# A nanobody against phosphoribosylglycinamide formyltransferase 1

The target is bacterial phosphoribosylglycinamide formyltransferase 1, an enzyme of purine biosynthesis. The site combines part of a helix near its C-terminus with neighboring strands and loops.

Target sequence: MVLKKPFNICVFSSGGGGNFQSLLDHQPSIGYSITQLICDRECGAVERANRHAVPVAVVTRGEDDQDSFFERIERHIPQDSDLLVLAGFMPILPKAFCSRWSGMIINTHPSLLPKYGGKGMYGVRVQEAVLANSETRAGCTVHFVTEVIDGGAIILQSSIEVRPHESAWDLGGRVFLEENKLLPQAIKKLMDTMPVK

Starting nanobody (VHH) sequence: QVQLQESGGGLVQAGGSLRLSCTTSGRTSDIWAVSWFRQAPGEEREFVGAIRLYSGKTYYADSVKGRFTISRDNAKNTFYLQMNSLKTEDTAVYYCAAVVLRPGEDDGLEEYWGQGTQVTVSS

Co-folded model of the target and the binder:
């Protein structure tokens, strides 16, 4: 009997791990397997991984240059990984790393890319720009990661209405909840993406 | 744009083997996955198997596991479907298809299809 091969994801995080928790919660229903968490610091995601018995590696940058740092990270990526999932991971991926893992790295960004992407557009700054431009819609995008910041192929987007007089922080919180829903669904889409007529 | 062309179909006796080819051309560097489908007369198109290019991992429908194998020749931009232990129920038109990554505002996963090649398995 030939066993069906699981869809294995390696998750990267730097923070409290809300996106990572969403991935954990959807694992049974969608059917991917989280085989490794990699963090660049001690953080809330580590505690979540431990509670769910997910292997975790904390790899701090220390005095390494960016390429050396990512070479150390790379040693922790399981060889049978199907995707590398950036879930609130703060370090910028160097070009060489993006090239080695081309087509396997995905990220969520808190805007309707290509709008409000690129250098400097992270966290609440994205929603500040959305509000400053009087946008009526906000949202988030899950996309492949390339050496071009936020420029890879889009997998899924989710749009939400901007409320009157909404602060950037309130909007940011609502967008974050949409990211949590969207990221597991994007993985499902990739798992299911073989061309179907 | 990516173009796909299947070849290698034909008539074969049950228990025999056949190798199909899917030759890709055009902007082939952005291909994320290649898959094989088949369609018998009066039936819906059915998934056979796939290869994800970046991981090299292969996936098969239960009906063909252990009998069919997908492989790749990068030098020729060609994907193969090796079909062993063929059965009469494997008779169908076989199609290859590709998913190509495209940057932009739209869904960045585009599908391209070949024209198909007939496989007939006689008893």
């Amino acid at each position: 009997m030939v066993l069906k091969k699981p869809f294995n994801i390696c998750v990267f995080s730097s923070g409290g791990g809300g996106n990572f928790q969403s991935l954990l919660d959807h694992q049974p229903s969608i059917g991917y397997s989280i085989t490794q968490l990699i963090c660049d610091r001690e953080c809330g995601a580590v505690e979540r991984a431990n509670r769910h018995a997910v292997p975790v590696a904390v790899v701090t940058r220390g005095e390494d240059d960016q390429d050396s740092f990512f070479e150390r990270i790379e040693r922790h990526i399981p060889q049978d990984s199907d995707l590398l999932v950036l879930a609130g991971f703060m370090p910028i991926l160097p070009k060489a790393f993006c090239s080695r893992w081309s087509g396997m790295i995905i990220n969520t960004h808190p805007s309707l890319l290509p709008k409000y992407g690129g250098k400097g557009m992270y966290g609440v700054r994205v929603q500040e720009a959305v509000l400053a431009n009087s946008e009526t819609r906000a949202g988030c995008t899950v996309h492949f990661v390339t050496e071009v910041i936020d420029g890879g192929a889009i997998i899924l987007q989710s749009s939400i209405e901007v409320r009157p007089h909404e602060s950037a922080w309130d909007l940011g919180g609502r967008v974050f909840l949409e990211e949590n829903k969207l990221l597991p669904q994007a993985i499902k889409k990739l798992m299911d993406t073989m061309p179907v007529k | 744009q990516v173009q796909l062309q299947e070849s290698g179909g034909g008539l074969v006796q049950a228990g025999g083997s056949l190798r199909l080819s899917c030759t890709t051309s055009g902007r082939t560097s952005d291909i994320w996955a290649v898959s094989w489908f088949r369609q018998a007369p009066g039936e819906e198109r059915e998934f056979v198997g796939a290869i994800r290019l970046y991981s090299g991992k292969t996936y098969y429908a239960d009906s063909v596991k252990g009998r069919f194998t997908i492989s790749r020749d990068n030098a020729k931009n060609t994907f193969y479907l090796q079909m062993n232990s063929l059965k009469t129920e494997d008779t169908a038109v076989y199609y290859c298809a590709a998913v190509v990554l495209r940057p932009g505002e739209d869904d960045g996963l585009e599908e391209y299809w070949g024209q198909g090649t007939q496989v007939t398995v006689s008893s």

All structures and binding effects here come from a model that predicts and assesses interfaces, not from experiments. Residues are numbered sequentially along each chain rather than by an antibody scheme.

Each step mutates the parent sequence, meaning the best nanobody so far. Mutated residues always belong to the nanobody, and their partners are marked as the target's.

## The CDR loops across the site

Step 1. Tyr59 hydrogen-bonds to target Asp82, and Leu109 rests against target Lys189 and Leu190. What follows from Tyr59 to Arg with Leu109 to Tyr?

Prediction: A large predicted loss, so the parent sequence stays. The variant cannot be placed reliably. Tyrosine may be too bulky beside the helix, but either mutation could be responsible.

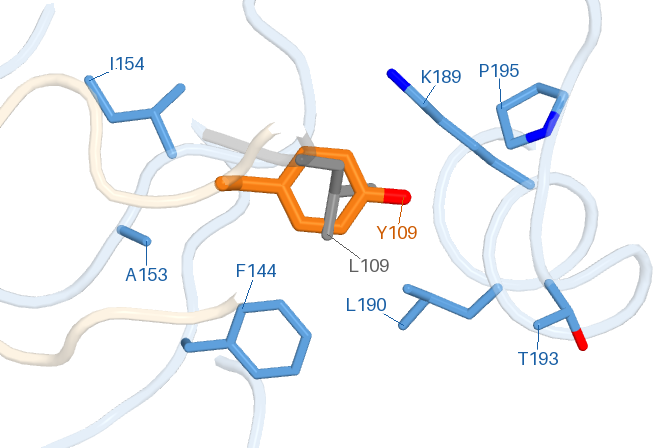
Leu109 to Tyr near target Lys189 and Leu190, with the old side chain gray, the new one orange and target residues blue. Throughout, dashed lines are the polar contacts of just the one model drawn; the text follows the consensus of the predictions, so the two can differ.

Step 2. Trp32 in CDR1 hydrogen-bonds to the target's Gly103 backbone and contacts its Phe144, Leu190 and Thr193, while Glu111 touches target Pro195. How does Trp32 to Gln with Glu111 to Val fare?

Prediction: The pair is predicted to destabilize the complex greatly and is dropped. No dependable structure emerges, but glutamine probably cannot cover the largely nonpolar patch that the indole ring spans.

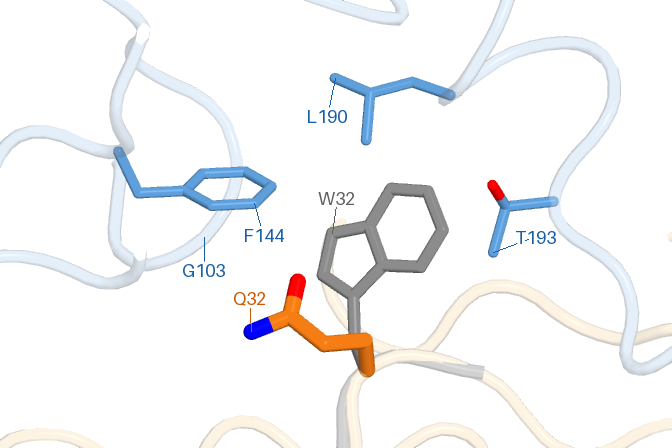
Trp32 to Gln, overlaid on the parent's pose, with target Gly103, Phe144, Leu190 and Thr193.

Step 3. Tyr54 lies against target Ser102, Gly103 and Met104, and Gly108 shares a backbone hydrogen bond with target Ile154. What about Tyr54 to Arg with Gly108 to Ser?

Prediction: Predicted binding is far weaker, and neither mutation is kept. The binding geometry is uncertain. Serine may restrict a backbone shape that glycine allows, or arginine may fit the uncharged loop poorly.

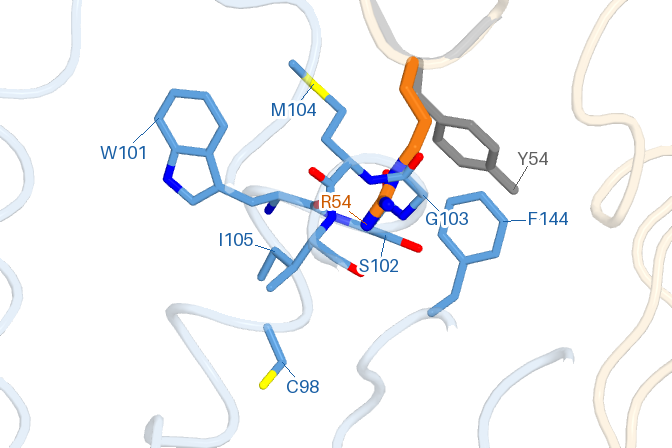
Tyr54 to Arg, overlaid on the parent's pose, with target Ser102, Gly103 and Met104.

Step 4. Ser35 only grazes target Met194 and Pro195, whereas Leu101 sits on target Phe144 and Ala153. What is the effect of Ser35 to Asp with Leu101 to Tyr?

Prediction: This combination is predicted to be very damaging and is discarded. Its contacts are unresolved. Possible causes are a charge beside nonpolar residues and a ring too large for the leucine's place.

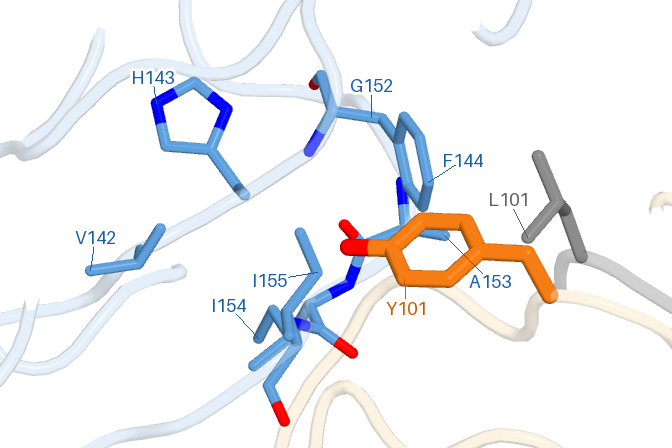
Leu101 to Tyr, overlaid on the parent's pose, with target Phe144 and Ala153.

## CDR2 and the acidic residues of CDR3

Step 5. Ser55 touches target Met104, and Asp107 forms a salt bridge with target Lys189. How does the complex respond to Ser55 to Thr with Asp107 to Lys?

Prediction: Predicted binding is weaker, so the parent sequence stands. The model finds no convincing arrangement, though replacing an attractive charge pair with two lysines is a plausible cost.

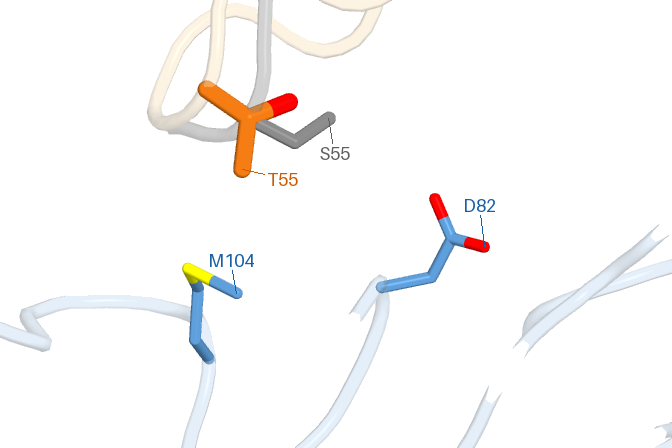
Ser55 to Thr beside target Asp82 and Met104.

Step 6. Tyr54 covers the target loop from Ser102 through Met104, and Glu105 contacts target Pro114. What happens with Tyr54 to Ser and Glu105 to Arg?

Prediction: The pair is predicted to stabilize the complex, and both mutations enter the parent sequence. Ser54 only brushes the loop, and Arg105 hardly reaches target Ile154. Nearby, the nanobody's Arg52 trades its hydrogen bond to the target's Leu190 backbone for bonds to the Asp82 and Gly103 backbones. A smaller residue 54 may let CDR2 settle differently, although neither mutation is tested alone.

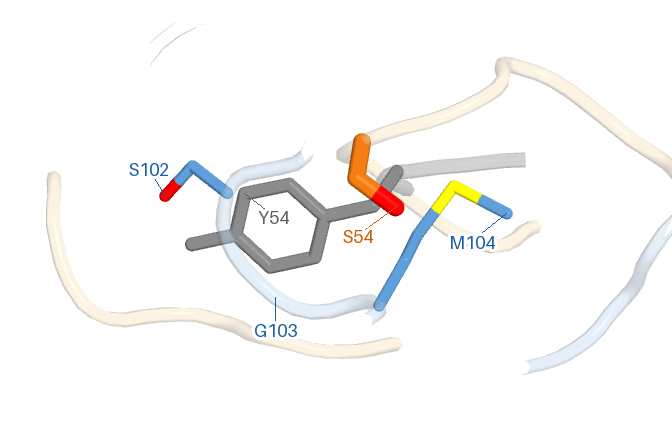
Tyr54 to Ser beside target Ser102, Gly103 and Met104.

Step 7. Tyr59 now contacts target Met194 and Val196 while still bonding to target Asp82, and Glu111 has no consistent partner. Where does Tyr59 to Asp with Glu111 to Asp lead?

Prediction: To a large predicted loss, and the pair is set aside. No trustworthy pose results. Asp59 would remove the ring and bring a negative charge toward target Asp82, both likely penalties.

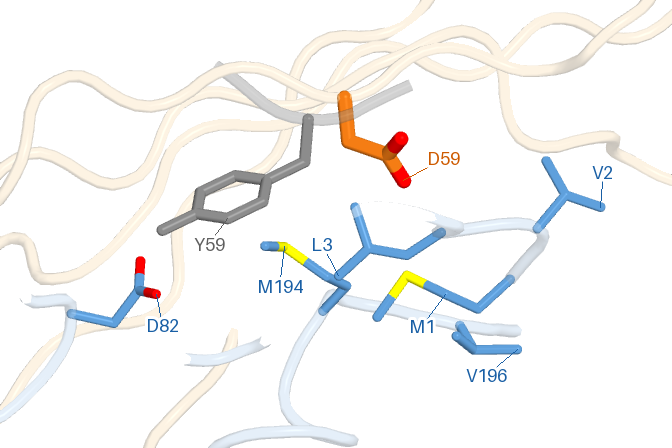
Tyr59 to Asp with target Asp82, Met194 and Val196.

Step 8. Arg52 bonds to the target's Asp82 and Gly103 backbones and touches its Met194. Lys57 forms a salt bridge with target Asp82 and bonds to the target's Asp80 backbone. What do Arg52 to Gln and Lys57 to Asn do?

Prediction: Predicted binding is far stronger, and both are carried forward. Gln52 keeps the bond to the target's Asp82 backbone, while Asn57 hydrogen-bonds to that residue and touches target Lys5. The nanobody's Ser54 gains a bond to the target's Ser102 backbone. Shorter, neutral amides may seat CDR2 better and avoid positive charge near target Lys5, outweighing the lost salt bridge.

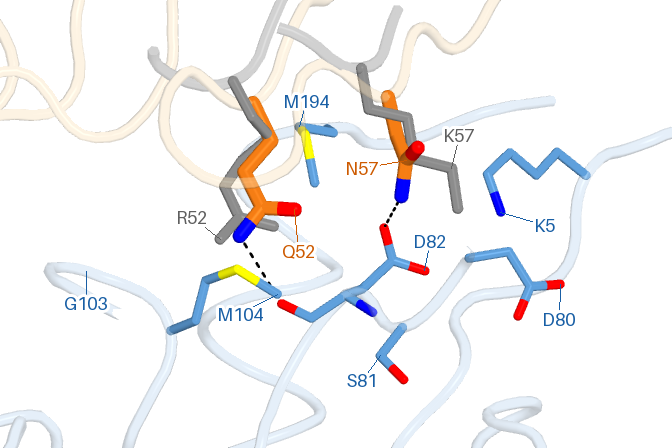
Arg52 to Gln and Lys57 to Asn with target Lys5, Asp80, Asp82 and Gly103.

## The target's strands and its Met104 loop

Step 9. Leu101 contacts target Phe144 and Ala153, and Asp106 skims target Ile154 and Gln157. How does Leu101 to Asn with Asp106 to Thr compare?

Prediction: It is predicted to be highly damaging and is not retained. The nanobody's placement becomes doubtful. A polar amide is probably a poor substitute for leucine on this hydrophobic surface.

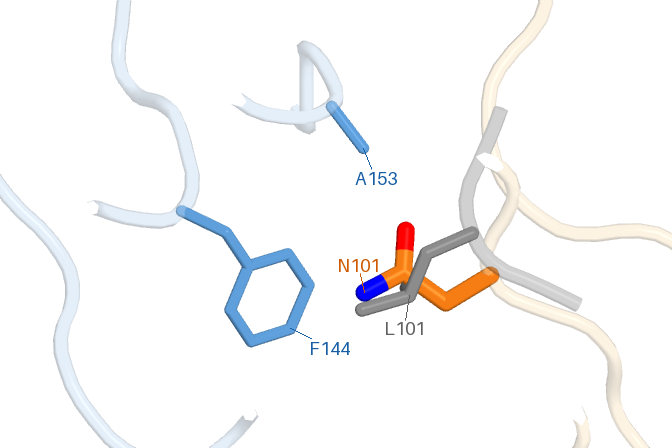
Leu101 to Asn beside target Phe144 and Ala153.

Step 10. Ser54 bonds to the target's Ser102 backbone and touches its Gly103 and Met104, while Asp106 lies at the fringe of target Ile154 and Gln157. What comes of Ser54 to Asn with Asp106 to Met?

Prediction: A large predicted loss leaves the parent sequence unchanged. Asn54 keeps the hydrogen bond and Met106 remains peripheral, but the nanobody's Gln52 loses its bond to target Asp82. The larger residue 54 may nudge CDR2 out of position.

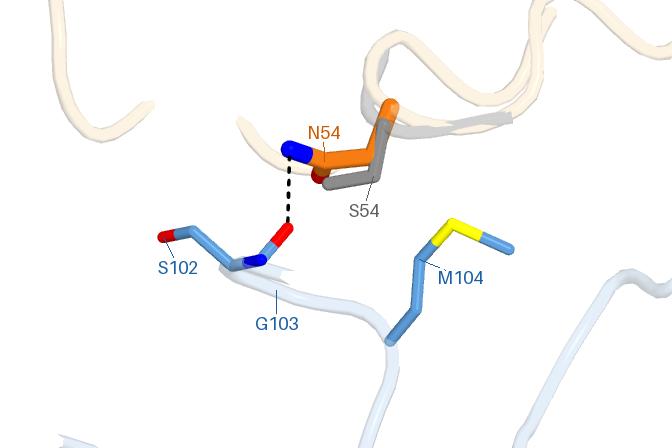
Ser54 to Asn beside target Ser102, Gly103 and Met104.

Step 11. Arg102 scarcely meets target Ala153, and Gly108 pairs with the backbone of target Ile154. What is expected of Arg102 to Pro with Gly108 to Tyr?

Prediction: Much weaker predicted binding rules the pair out. Pro102 stays marginal. Tyr108 touches target Ile154 and bonds to target Gln157, while the backbone pairing passes to the nanobody's Asp107, which loses its salt bridge to target Lys189. CDR3 appears to slip along the target, at a cost the new contacts do not repay.

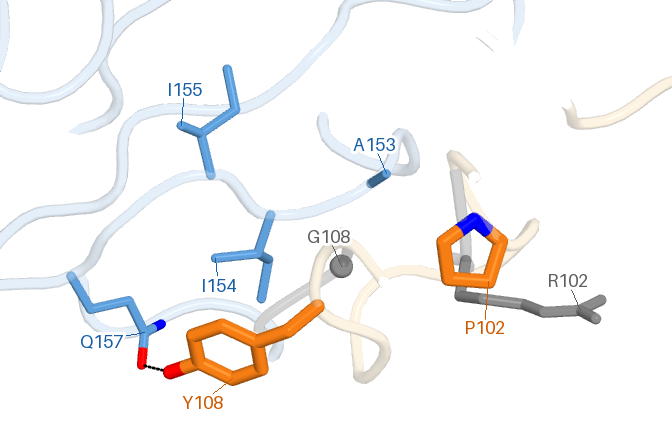
Arg102 to Pro and Gly108 to Tyr with target Ala153, Ile154 and Gln157.

Step 12. Ser54 hydrogen-bonds to the backbone of target Ser102, and Val99 leans on target Thr193. How do Ser54 to Val and Val99 to Ile perform?

Prediction: They are predicted to destabilize the complex severely and are left behind. Ile99 still meets target Thr193, and Val54 lies against the target loop without the hydrogen bond. Losing the serine hydroxyl is a likely cause, though the larger Ile99 may contribute.

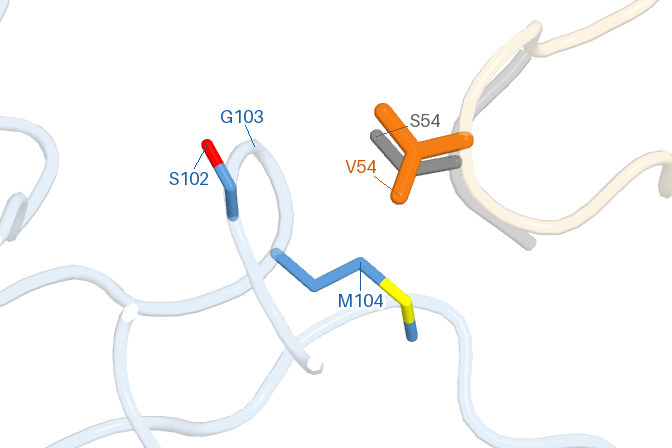
Ser54 to Val beside target Ser102, Gly103 and Met104.

Step 13. Ser55 contacts target Met104, and Leu109 contacts target Lys189 and Leu190. What results from Ser55 to Tyr with Leu109 to Tyr?

Prediction: The predicted loss is large, and the parent sequence remains. As in step 1, a variant carrying Tyr109 has no well-defined pose. This suggests crowding at the helix, although each case includes a second mutation.

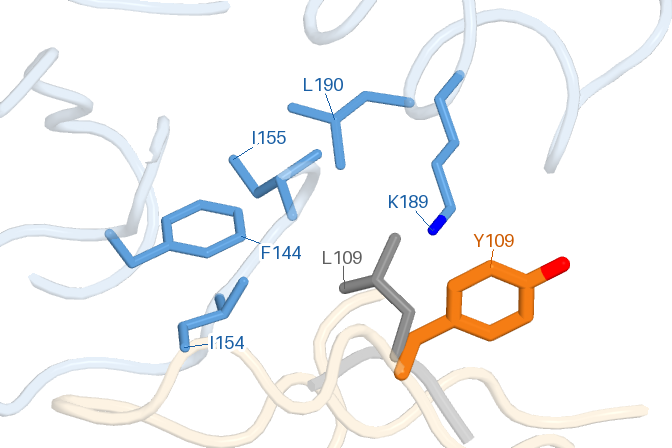
Leu109 to Tyr, overlaid on the parent's pose, with target Phe144, Lys189 and Leu190.

Step 14. Ala50 touches target Met194, and Gly108 bonds to the backbone of target Ile154. What about Ala50 to Tyr with Gly108 to Leu?

Prediction: Predicted binding is far weaker, so both are dropped. The model cannot settle on a complex, perhaps because both mutations add bulk where the chains approach closely.

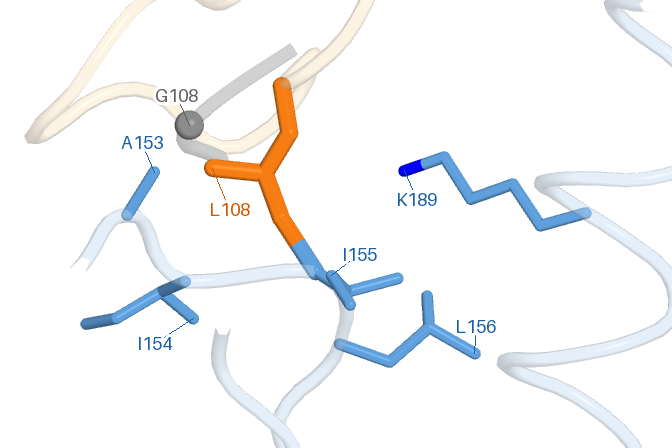
Gly108 to Leu near target Ala153, Ile154 and Lys189.

## Around the target's Asp82 and Lys189

Step 15. Gln52 and Asn57 both hydrogen-bond to target Asp82, and Asn57 also touches target Lys5. What follows from Gln52 to Met with Asn57 to Lys?

Prediction: The pair is predicted to be damaging and is not adopted. Lys57 restores the salt bridge, but Met52 rests on target Met194 without the backbone bond, and the nanobody's Ser54 loses its bond to target Ser102. The hydrogen-bond network seems worth more than the charge pair.

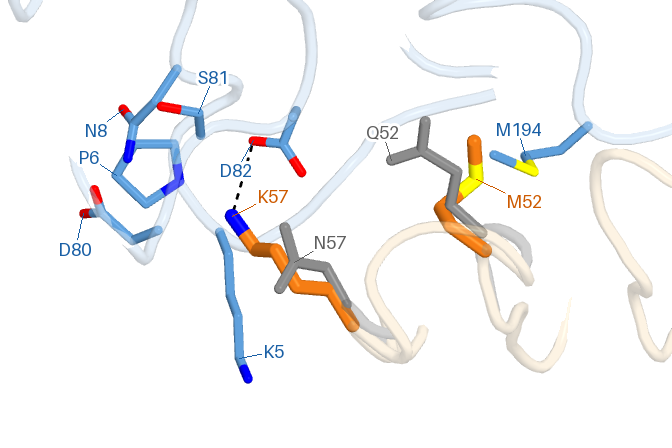
Gln52 to Met and Asn57 to Lys with target Lys5, Asp82 and Met194.

Step 16. Gly108 pairs with the target's Ile154 backbone, and Leu109 lies on its Lys189 and Leu190. How does Gly108 to Pro with Leu109 to Ile fare?

Prediction: A large predicted loss, so neither is kept. The new contacts cannot be read with confidence. Proline lacks a backbone NH and stiffens the chain, which could disrupt the pairing.

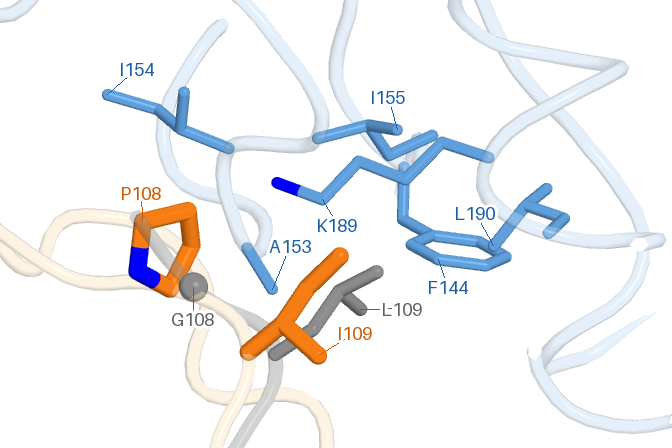
Gly108 to Pro and Leu109 to Ile, overlaid on the parent's pose, with target Ile154, Lys189 and Leu190.

Step 17. Asn57 contacts target Lys5 and Asp82, and Asp107 makes its salt bridge with target Lys189. What do Asn57 to Lys and Asp107 to Asn do?

Prediction: They are predicted to destabilize the complex, and the parent sequence holds. Lys57 regains its links to target Asp80 and Asp82, but the nanobody's Gln52 loses its backbone bond, and Asn107 only grazes target Lys189. The salt bridge gained apparently fails to offset these losses.

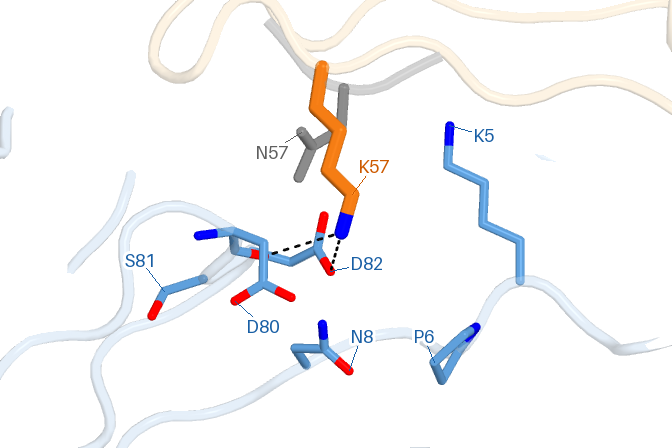
Asn57 to Lys with target Lys5, Asp80 and Asp82.

## The whole interface

The best design comes from step 8, with far stronger predicted binding than the start and a moderately confident modelled interface. It carries Arg52 to Gln, Tyr54 to Ser, Lys57 to Asn and Glu105 to Arg.

Final sequence: QVQLQESGGGLVQAGGSLRLSCTTSGRTSDIWAVSWFRQAPGEEREFVGAIQLSSGNTYYADSVKGRFTISRDNAKNTFYLQMNSLKTEDTAVYYCAAVVLRPGRDDGLEEYWGQGTQVTVSS

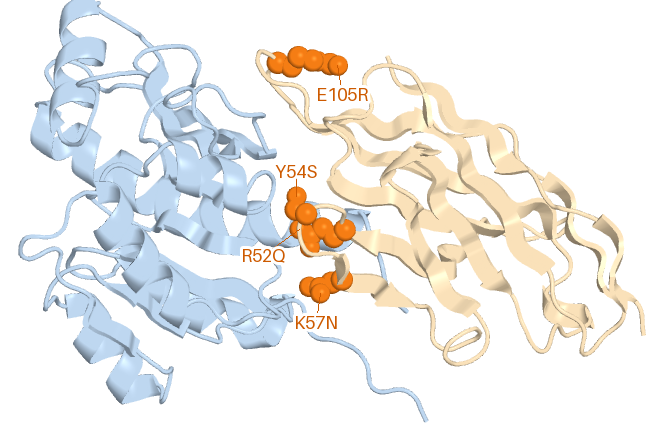
The final complex, with the target pale blue, the nanobody pale orange and side chains that differ from the start as orange spheres.

Because the mutations come in pairs, preferences at single positions are inferences. In CDR2, the predictions favor neutral hydrogen-bonding side chains: Gln52, Asn57 and Tyr59 around target Asp82, and a small Ser54 against the target's Ser102 backbone.

They also favor keeping hydrophobic cover, with Trp32 and Leu101 on target Phe144, Leu109 on target Leu190, and a compact Ala50 by target Met194. In CDR3, they favor glycine at 108 for backbone pairing with target Ile154 and an acidic residue at 107 facing target Lys189.

The predictions disfavor variants that add bulk at nanobody positions 50, 55, 108 or 109, replace Trp32 or Leu101 with a polar amide, put an acid at 59, or return lysine to 57.